# Shaping a minibinder against Tautonia cytochrome c

The starting design is a 64-residue minibinder that lays two helices against its target, cytochrome c from Tautonia.

Target sequence: MRRSIPAATLATLALAMPLAARPRSGDDPPPIKQIMETLNKGPDSLTAAIGRNLDKSDPDWVALGEQCREYEANVEQLGRNVPPRGEPASWSRLTTAYLGNARALSAAVKAQDRQAALAAHGKIEQACARCHVNHKP

Starting binder sequence: MEESDSDSEEEARIYQKLLEIKQGLRKIYRELQDSKNSGANPAILEILEEMIEILSELMRAWWW

Co-folded model of the target and the binder:
């Protein structure tokens, strides 16, 4: 007495999905606020987690490597945003320098060089204020 | 009407001072944790951790 689900039901669902897949909005970077929350919001943010790990006398270098990869990716996406105010040249320079420091942090972690990693992490933190003065609405 | 840029520079100065304090506390924390003088008071380490977290939360309020 039971009938199989008709194939037309499956085809209807499949057709709806392709038609809804308009131009890839995923090529746009995440909003600046979302990126800053991932990087800096709360004790589980990447900046906080990396800092805590580096503060251990025996850092977890494997976890640091993964945290730094995600950190670097978020910093790259930040630079792809349009600045909400201020000169585009300043935004480009500051986000390029930020990415350079994120890459220096990654390199130090790969080398398991705690002092170099602490220095790069500190430079990252020191750069926030100038960018906010120039570009935060 | 005069609040925007002057307030932004003041916020940046406050942020930088909080950051200097936070980085100093982290340096002290690392030195105490790295020390083999095991008598390092666990309550002092816990207080430092709390202060670092409070500073981090306060500095986030200046963030976006």
């Amino acid at each position: 007495m039971r009938r199989s689900i008709p194939a037309a039901t499956l085809a209807t669902l499949a057709l709806a999905m392709p038609l809804a897949a308009r131009p890839r909005s995923g090529d746009d970077p995440p909003p600046i606020k979302q990126i800053m929350e991932t990087l800096n919001k709360g004790p589980d943010s990447l900046t906080a987690a990396i800092g805590r790990n580096l503060d251990k006398s025996d850092p977890d270098w494997v976890a640091l490597g993964e945290q730094c990869r995600e950190y670097e990716a978020n910093v790259e996406q930040l630079g792809r945003n349009v600045p909400p105010r201020g000169e585009p040249a300043s935004w480009s320079r500051l986000t390029t320098a930020y990415l350079g420091n994120a890459r220096a942090l990654s390199a130090a972690v790969k080398a398991q060089d705690r002092q170099a990693a602490l220095a790069a992490h500190g430079k990252i933190e020191q750069a926030c204020a100038r960018c906010h003065v120039n570009h935060k609405p | 009407m005069e609040e925007s840029d002057s307030d932004s520079e003041e916020e940046a100065r406050i942020y930088q001072k909080l950051l200097e304090i936070k980085q100093g506390l982290r340096k002290i924390y690392r030195e105490l944790q790295d020390s083999k003088n095991s008598g390092a008071n666990p309550a002092i380490l816990e207080i430092l951790e709390e202060m670092i977290e409070i500073l981090s939360e306060l500095m986030r309020a200046w963030w976006w």

The binder's first helix supplies most of the interface. Its R26 and R30 form salt bridges with target D55, while its K22, Q23 and R26 gather around target E125. Near the end of the second helix, binder R60 rests on target K41 and G42, and binder W63 and W64 reach target H132, M36 and K136.

All structures and effects described here are computed predictions, not measurements.

## Design 1

Q: By your best estimate, do A to Q at position 12 and D to E at position 34 strengthen, weaken or preserve binding?

A: They weaken it, by this prediction. Binder Q12 sits more fully against target A129 and V133 than alanine does, but E34 loses the aspartate's salt bridge to target R114 and its contact with S57. Keeping a charge need not keep its pairing. The starting design stays.

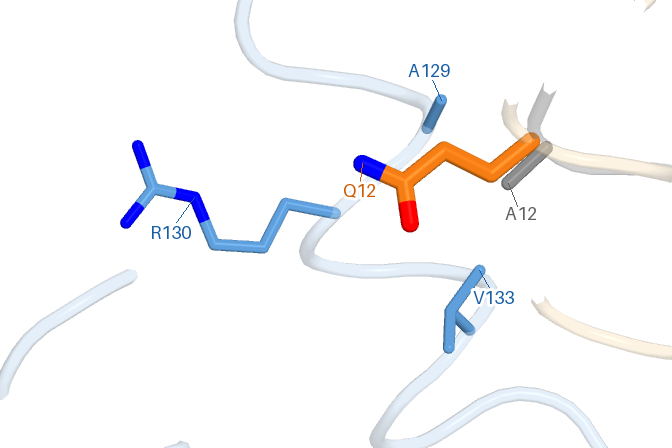
A to Q at position 12, with the old side chain gray, the new one orange, and target A129, R130 and V133 blue. Throughout, dashed lines are the polar contacts of just the one model drawn; the discussion ignores those that don't recur across predictions.

## Design 2

Q: Would R to S at position 26 and Y to N at position 29 make the binder better?

A: Probably not; predicted binding is worse. Binder R26 bridges target D55 and E125 and hydrogen-bonds to the G51 backbone, whereas the short serine only grazes D55. Binder N29 also gives up the tyrosine's packing on target D55. Either loss could matter, and neither mutation is kept.

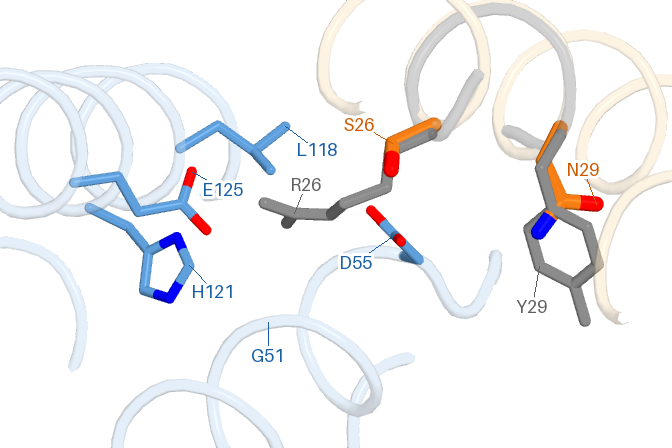
R to S at position 26 and Y to N at position 29, with target G51, D55 and E125.

## Design 3

Q: Up, down or flat: how do D to V at position 34 and R to W at position 60 affect binding?

A: Flat, as predicted here. Binder W60 spreads its broad ring over target M36, E37, N40 and K41, where arginine meets K41 and G42. Binder V34 cannot keep the salt bridge to target R114. A gain and a loss may be cancelling, and the pair is set aside.

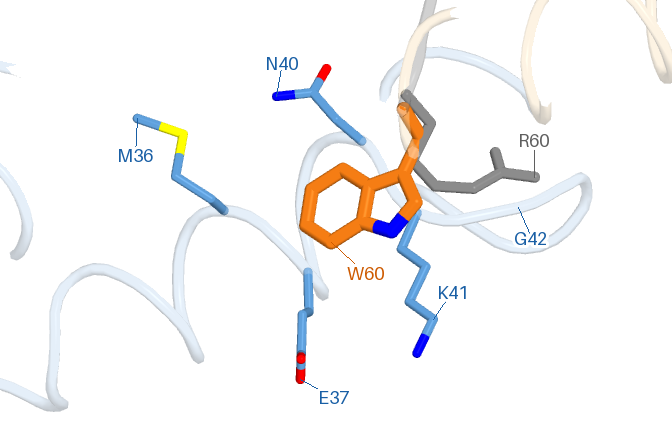
R to W at position 60, with target M36, E37, N40 and K41.

## Design 4

Q: Do Y to A at position 15 and R to T at position 30 do anything to binding at all?

A: Yes, they are predicted to weaken it greatly. Binder A15 cannot reach target C128 as tyrosine does. Binder T30 lies against target R114 and L118 but lacks the charge to pair with D55. Losing contacts at separate points may unsettle the whole first helix. Both mutations are dropped.

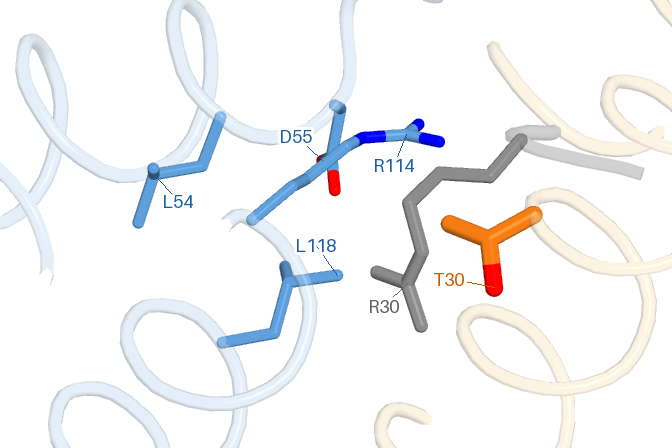
R to T at position 30, with target D55, R114 and L118.

## Design 5

Q: Is the interaction likely to be reinforced by L to N at position 19 and E to D at position 53?

A: No, it is expected to stay much as it is. Binder N19 loosens the leucine's packing on target E125 and Q126, and D53 loses a faint contact with target P43. A new hydrogen bond from binder Y15 to the target E125 backbone may compensate. The starting design remains the best design so far.

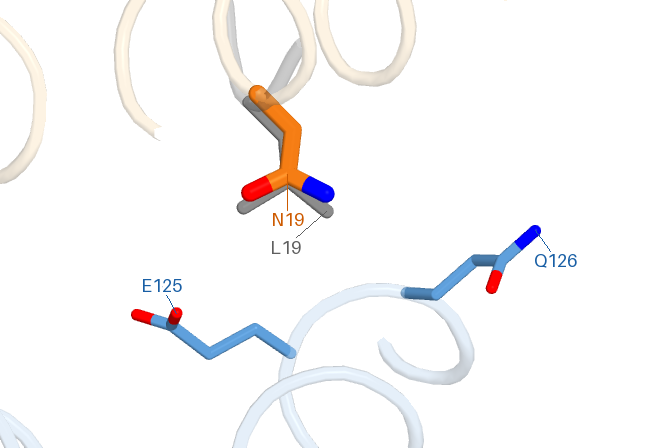
L to N at position 19, with target E125 and Q126.

## Design 6

Q: Would you estimate that Q to A at position 16 and R to M at position 30 strengthen, weaken or preserve binding?

A: They weaken it sharply, by this prediction. Binder A16 loses the glutamine's hydrogen bond to the target Q126 backbone and its packing on A129. Binder M30 offers a nonpolar chain to target R114 and L118, but no salt bridge to D55. The two costs cannot be separated, and neither mutation stays.

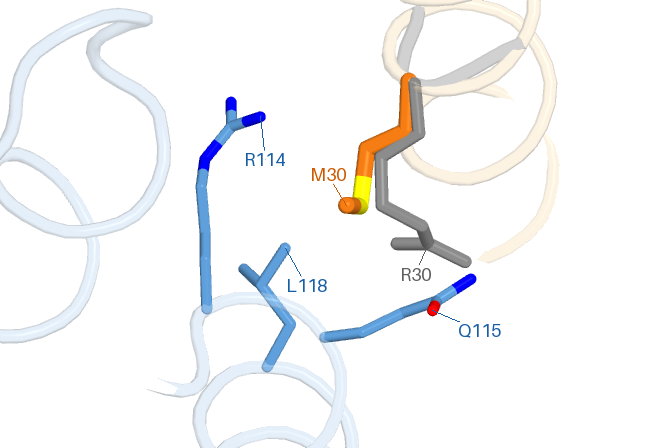
R to M at position 30, with the old binder overlaid on the new pose beside target R114, Q115 and L118.

## Design 7

Q: Would R to L at position 26 make the binder better?

A: Probably not; modelled binding is far worse. Leucine only brushes target D55, giving up the salt bridges to D55 and E125 and the hydrogen bond to the G51 backbone. This lone mutation isolates binder position 26 and suggests that a nonpolar side chain suits this acidic patch poorly. Arginine stays.

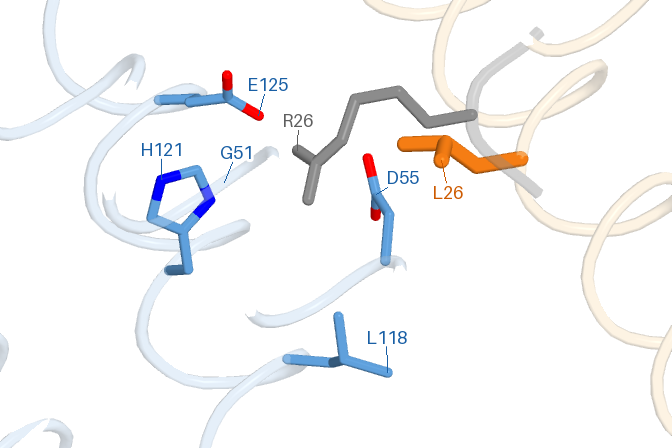
R to L at position 26, with target G51, D55 and E125.

## Design 8

Q: Up, down or flat: where does binding go with R to K at position 30 and E to F at position 53?

A: Far down, in the prediction. Binder K30 stays positive yet loses the salt bridge to target D55, while remaining near the like charge of target R114. Arginine's longer reach and forked tip may be what the pairing needs. Binder F53 gains packing on target P43, but its own effect is unknown. Both are discarded.

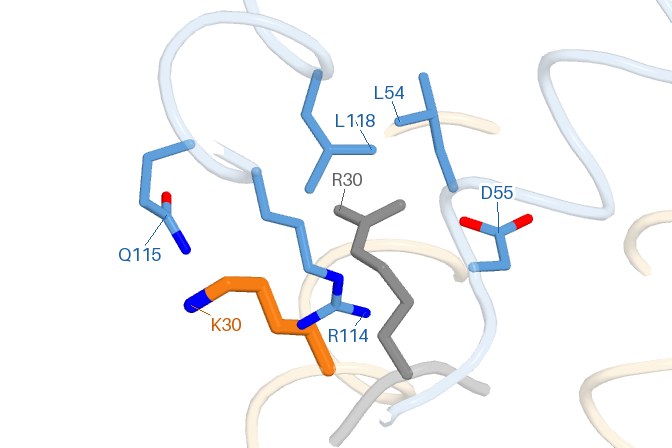
R to K at position 30, with target D55, R114, Q115 and L118.

## Design 9

Q: Does S to Y at position 56 do anything to binding at all?

A: Yes, it strengthens predicted binding. Serine makes no lasting contact, while tyrosine reaches from the second helix to target P43 and A48, plausibly filling a gap with its ring. Elsewhere, binder E49 gains a salt bridge to target K56, and binder Y15 and Q33 gain hydrogen bonds. This becomes the best design so far, and Y56 is carried forward.

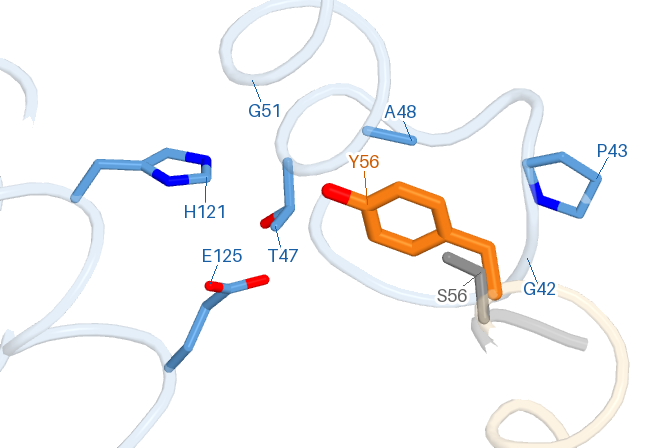
S to Y at position 56, with target G42, P43 and A48.

## Design 10

Q: Are A to M at position 12 and Y to Q at position 56 likely to reinforce the interaction?

A: No, they are expected to undermine it. Binder M12 adds packing on target A129, R130 and V133, but Q56 leaves target P43 and only skims A48. Losing the ring is a likely cause, though bulk at position 12 may contribute, since nearby binder Q16 loses its contacts. Neither mutation is kept.

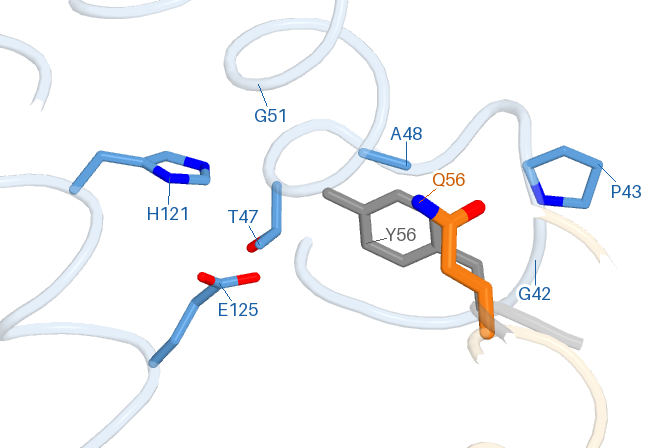
Y to Q at position 56, with target G42, P43 and A48.

## Design 11

Q: What is your estimate for K to H at position 22 and E to D at position 49: is binding strengthened, weakened or preserved?

A: Preserved, by this prediction. Binder H22 loses the lysine's salt bridge to target E125, and the shorter D49 loses the bridge to target K56. These pairings seem dispensable, perhaps because water satisfies the charges about as well. The best design so far is unchanged.

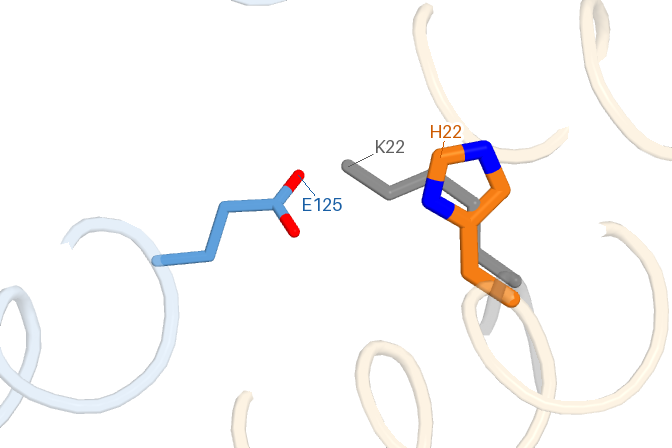
K to H at position 22, with target E125.

## Design 12

Q: Would R to K at position 60 make the binder better?

A: Probably not; predicted binding looks unchanged. Lysine lies against target K41 and G42 just as arginine does. Neither forms a salt bridge here, so their similar flexible stems may be doing the work. The mutation is not carried forward.

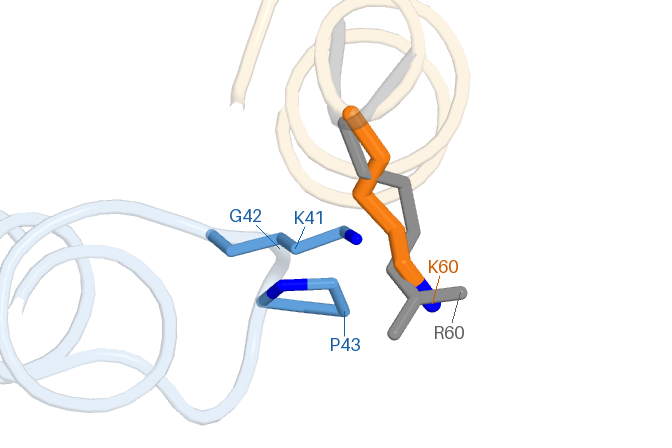
R to K at position 60, with target K41, G42 and P43.

## Design 13

Q: Up, down or flat: how do Y to L at position 15 and Y to M at position 29 affect binding?

A: Down, as modelled. Binder L15 loses the tyrosine's packing on target C128 and A129 and its hydrogen bond to the E125 backbone. Binder M29 still touches target D55 but cannot keep the hydrogen bond to K56. Tyrosine's combination of ring and hydroxyl probably matters at one or both sites, and both tyrosines stay.

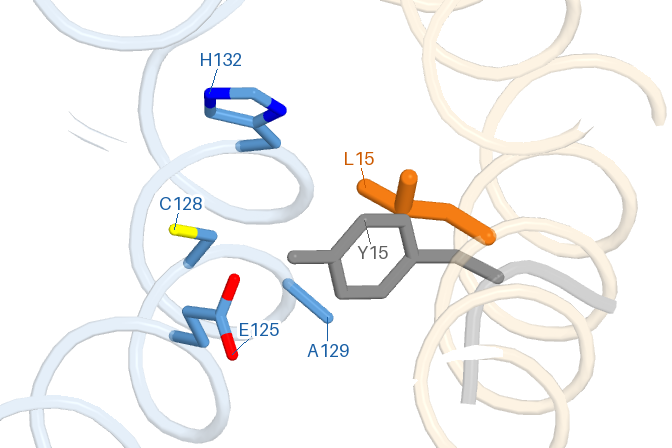
Y to L at position 15, with target E125, C128, A129 and H132.

## Design 14

Q: Does W to Y at position 63 do anything to binding at all?

A: Not really; it is predicted to be neutral. The smaller ring gives up target M36, C128 and H132, but the residue keeps its packing on N40 and K41 and its hydrogen bonds with N40 and K136. Those contacts may suffice. Binder W63 is retained.

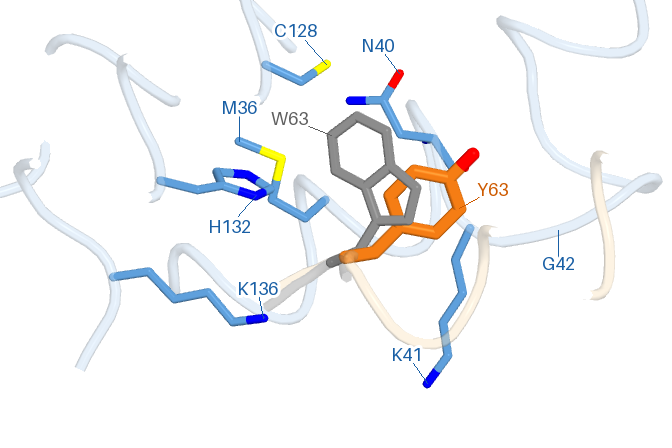
W to Y at position 63, with target N40, K41, H132 and K136.

## Design 15

Q: Is the interaction likely to be reinforced by R to A at position 30 and Q to H at position 33?

A: No, it is predicted to be undermined. Binder A30 still touches target D55 but loses the salt bridge and the packing on L118. Binder H33 keeps the hydrogen bonds to target S57 and adds packing on K56 and S57, so the missing arginine seems the likelier cause. Both mutations are dropped.

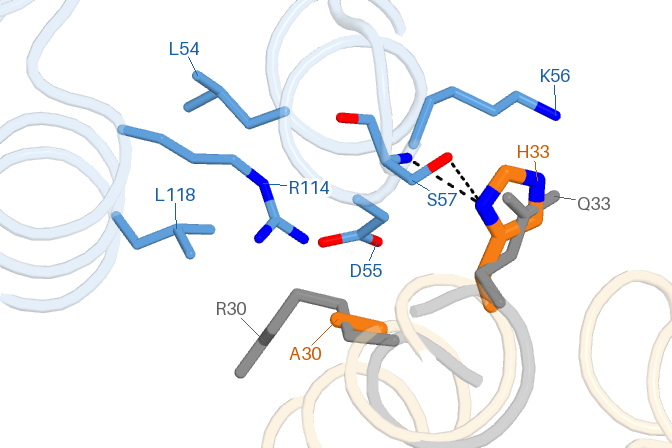
R to A at position 30 and Q to H at position 33, with target D55, K56, S57 and L118.

## Design 16

Q: By your best estimate, do S to N at position 8 and R to Q at position 26 strengthen, weaken or preserve binding?

A: They preserve it, as computed. Binder Q26 loses the arginine's salt bridges but lies against target D55 and hydrogen-bonds to it, which neither serine nor leucine manages. That polar contact may be enough, although binder N8 could compensate as it trades target V133 for a hydrogen bond to the K136 backbone. Neither mutation is adopted.

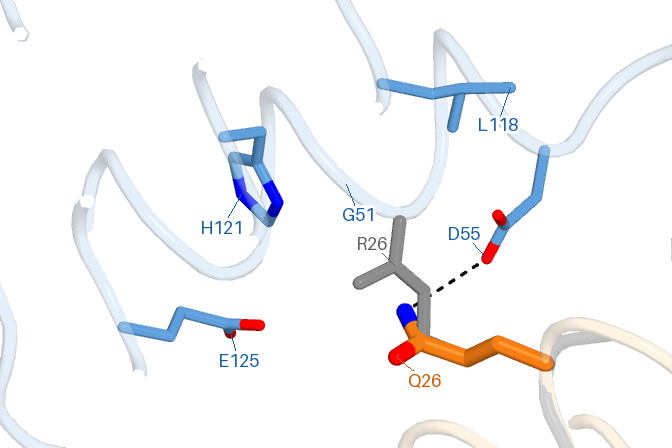
R to Q at position 26, with target G51, D55, H121 and E125.

## Design 17

Q: Would E to D at position 53 and R to W at position 60 make the binder better?

A: Probably, yes; predicted binding improves. Binder D53 keeps contact with target P43 and adds a salt bridge to R52. Binder W60 covers target M36, E37, N40 and K41, a broader surface than arginine reaches. Each mutation appears earlier in a neutral pair without binder Y56, so neither earns the credit alone. Both join the best design so far.

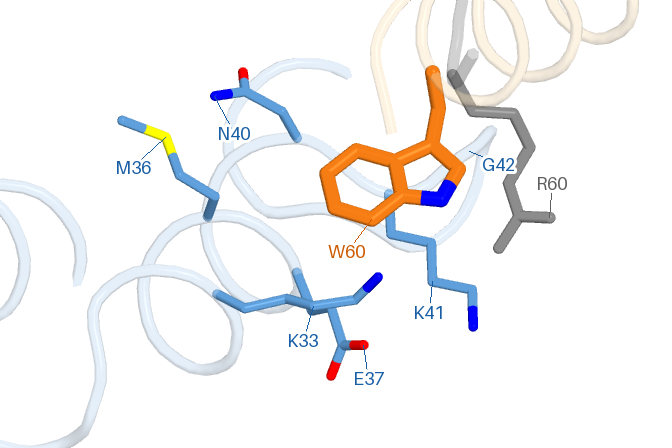
R to W at position 60, with target M36, E37, N40 and K41.

## Design 18

Q: Does Q to M at position 23 do anything to binding at all?

A: Not really; the predicted effect is neutral. Methionine loses the glutamine's hydrogen bond to target E125 and only grazes G122 and Q126. Binder K22 and R26 also engage that glutamate, which may make the bond redundant. Binder Q23 stays.

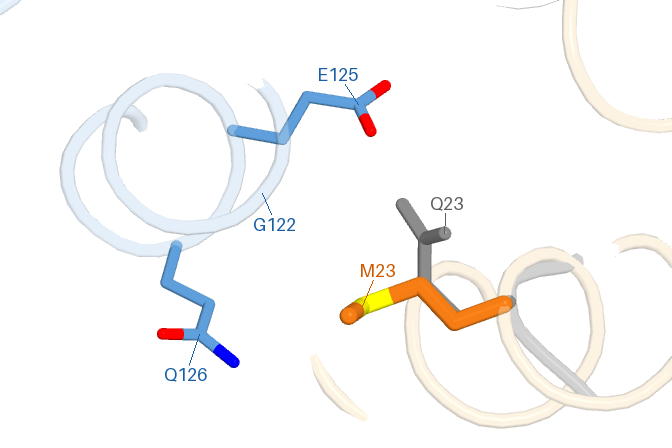
Q to M at position 23, with target G122, E125 and Q126.

## The overall best design

Design 17 is the best overall, carrying E to D at position 53, S to Y at position 56 and R to W at position 60. It is predicted to bind better than the start, and its interface is modelled with confidence.

Final binder sequence: MEESDSDSEEEARIYQKLLEIKQGLRKIYRELQDSKNSGANPAILEILEEMIDILYELMWAWWW

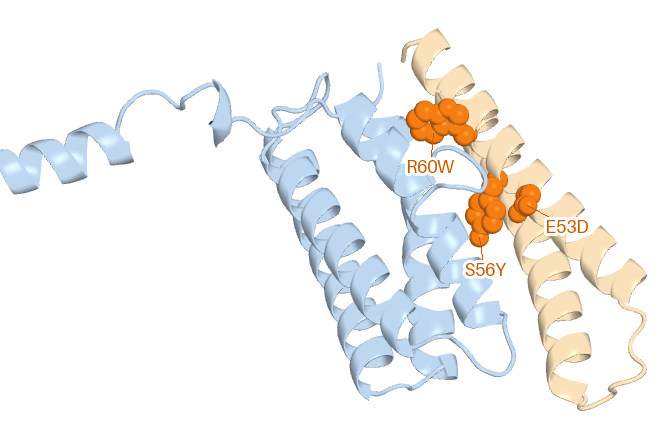
The final complex, with the target pale blue, the binder pale orange and the side chains that differ from the start as orange spheres.

## What this target wants from a binder

On the first helix, the predictions favor long polar side chains that engage target D55. Binder position 26 suits arginine, with glutamine tolerated in one pairing. Position 30 appears to need arginine: every replacement loses the D55 salt bridge and fares worse, though each comes with a second mutation. Tyrosines at 15 and 29 and glutamine at 16 also look worth keeping, again on paired evidence.

On the second helix, the predictions favor aromatic coverage. Tyrosine at 56, against target A48 and the G42–P43 loop, is the clearest gain. Tryptophan at 60, over target M36 to K41, is favored together with aspartate at 53, facing target R52.

Binder positions 19, 22, 23, 49 and 63 tolerate the substitutions tried, so not every modelled contact carries weight. The predictions advise against leucine at 26, removing the tyrosine rings, and assuming that a side chain of the same charge will keep a salt bridge.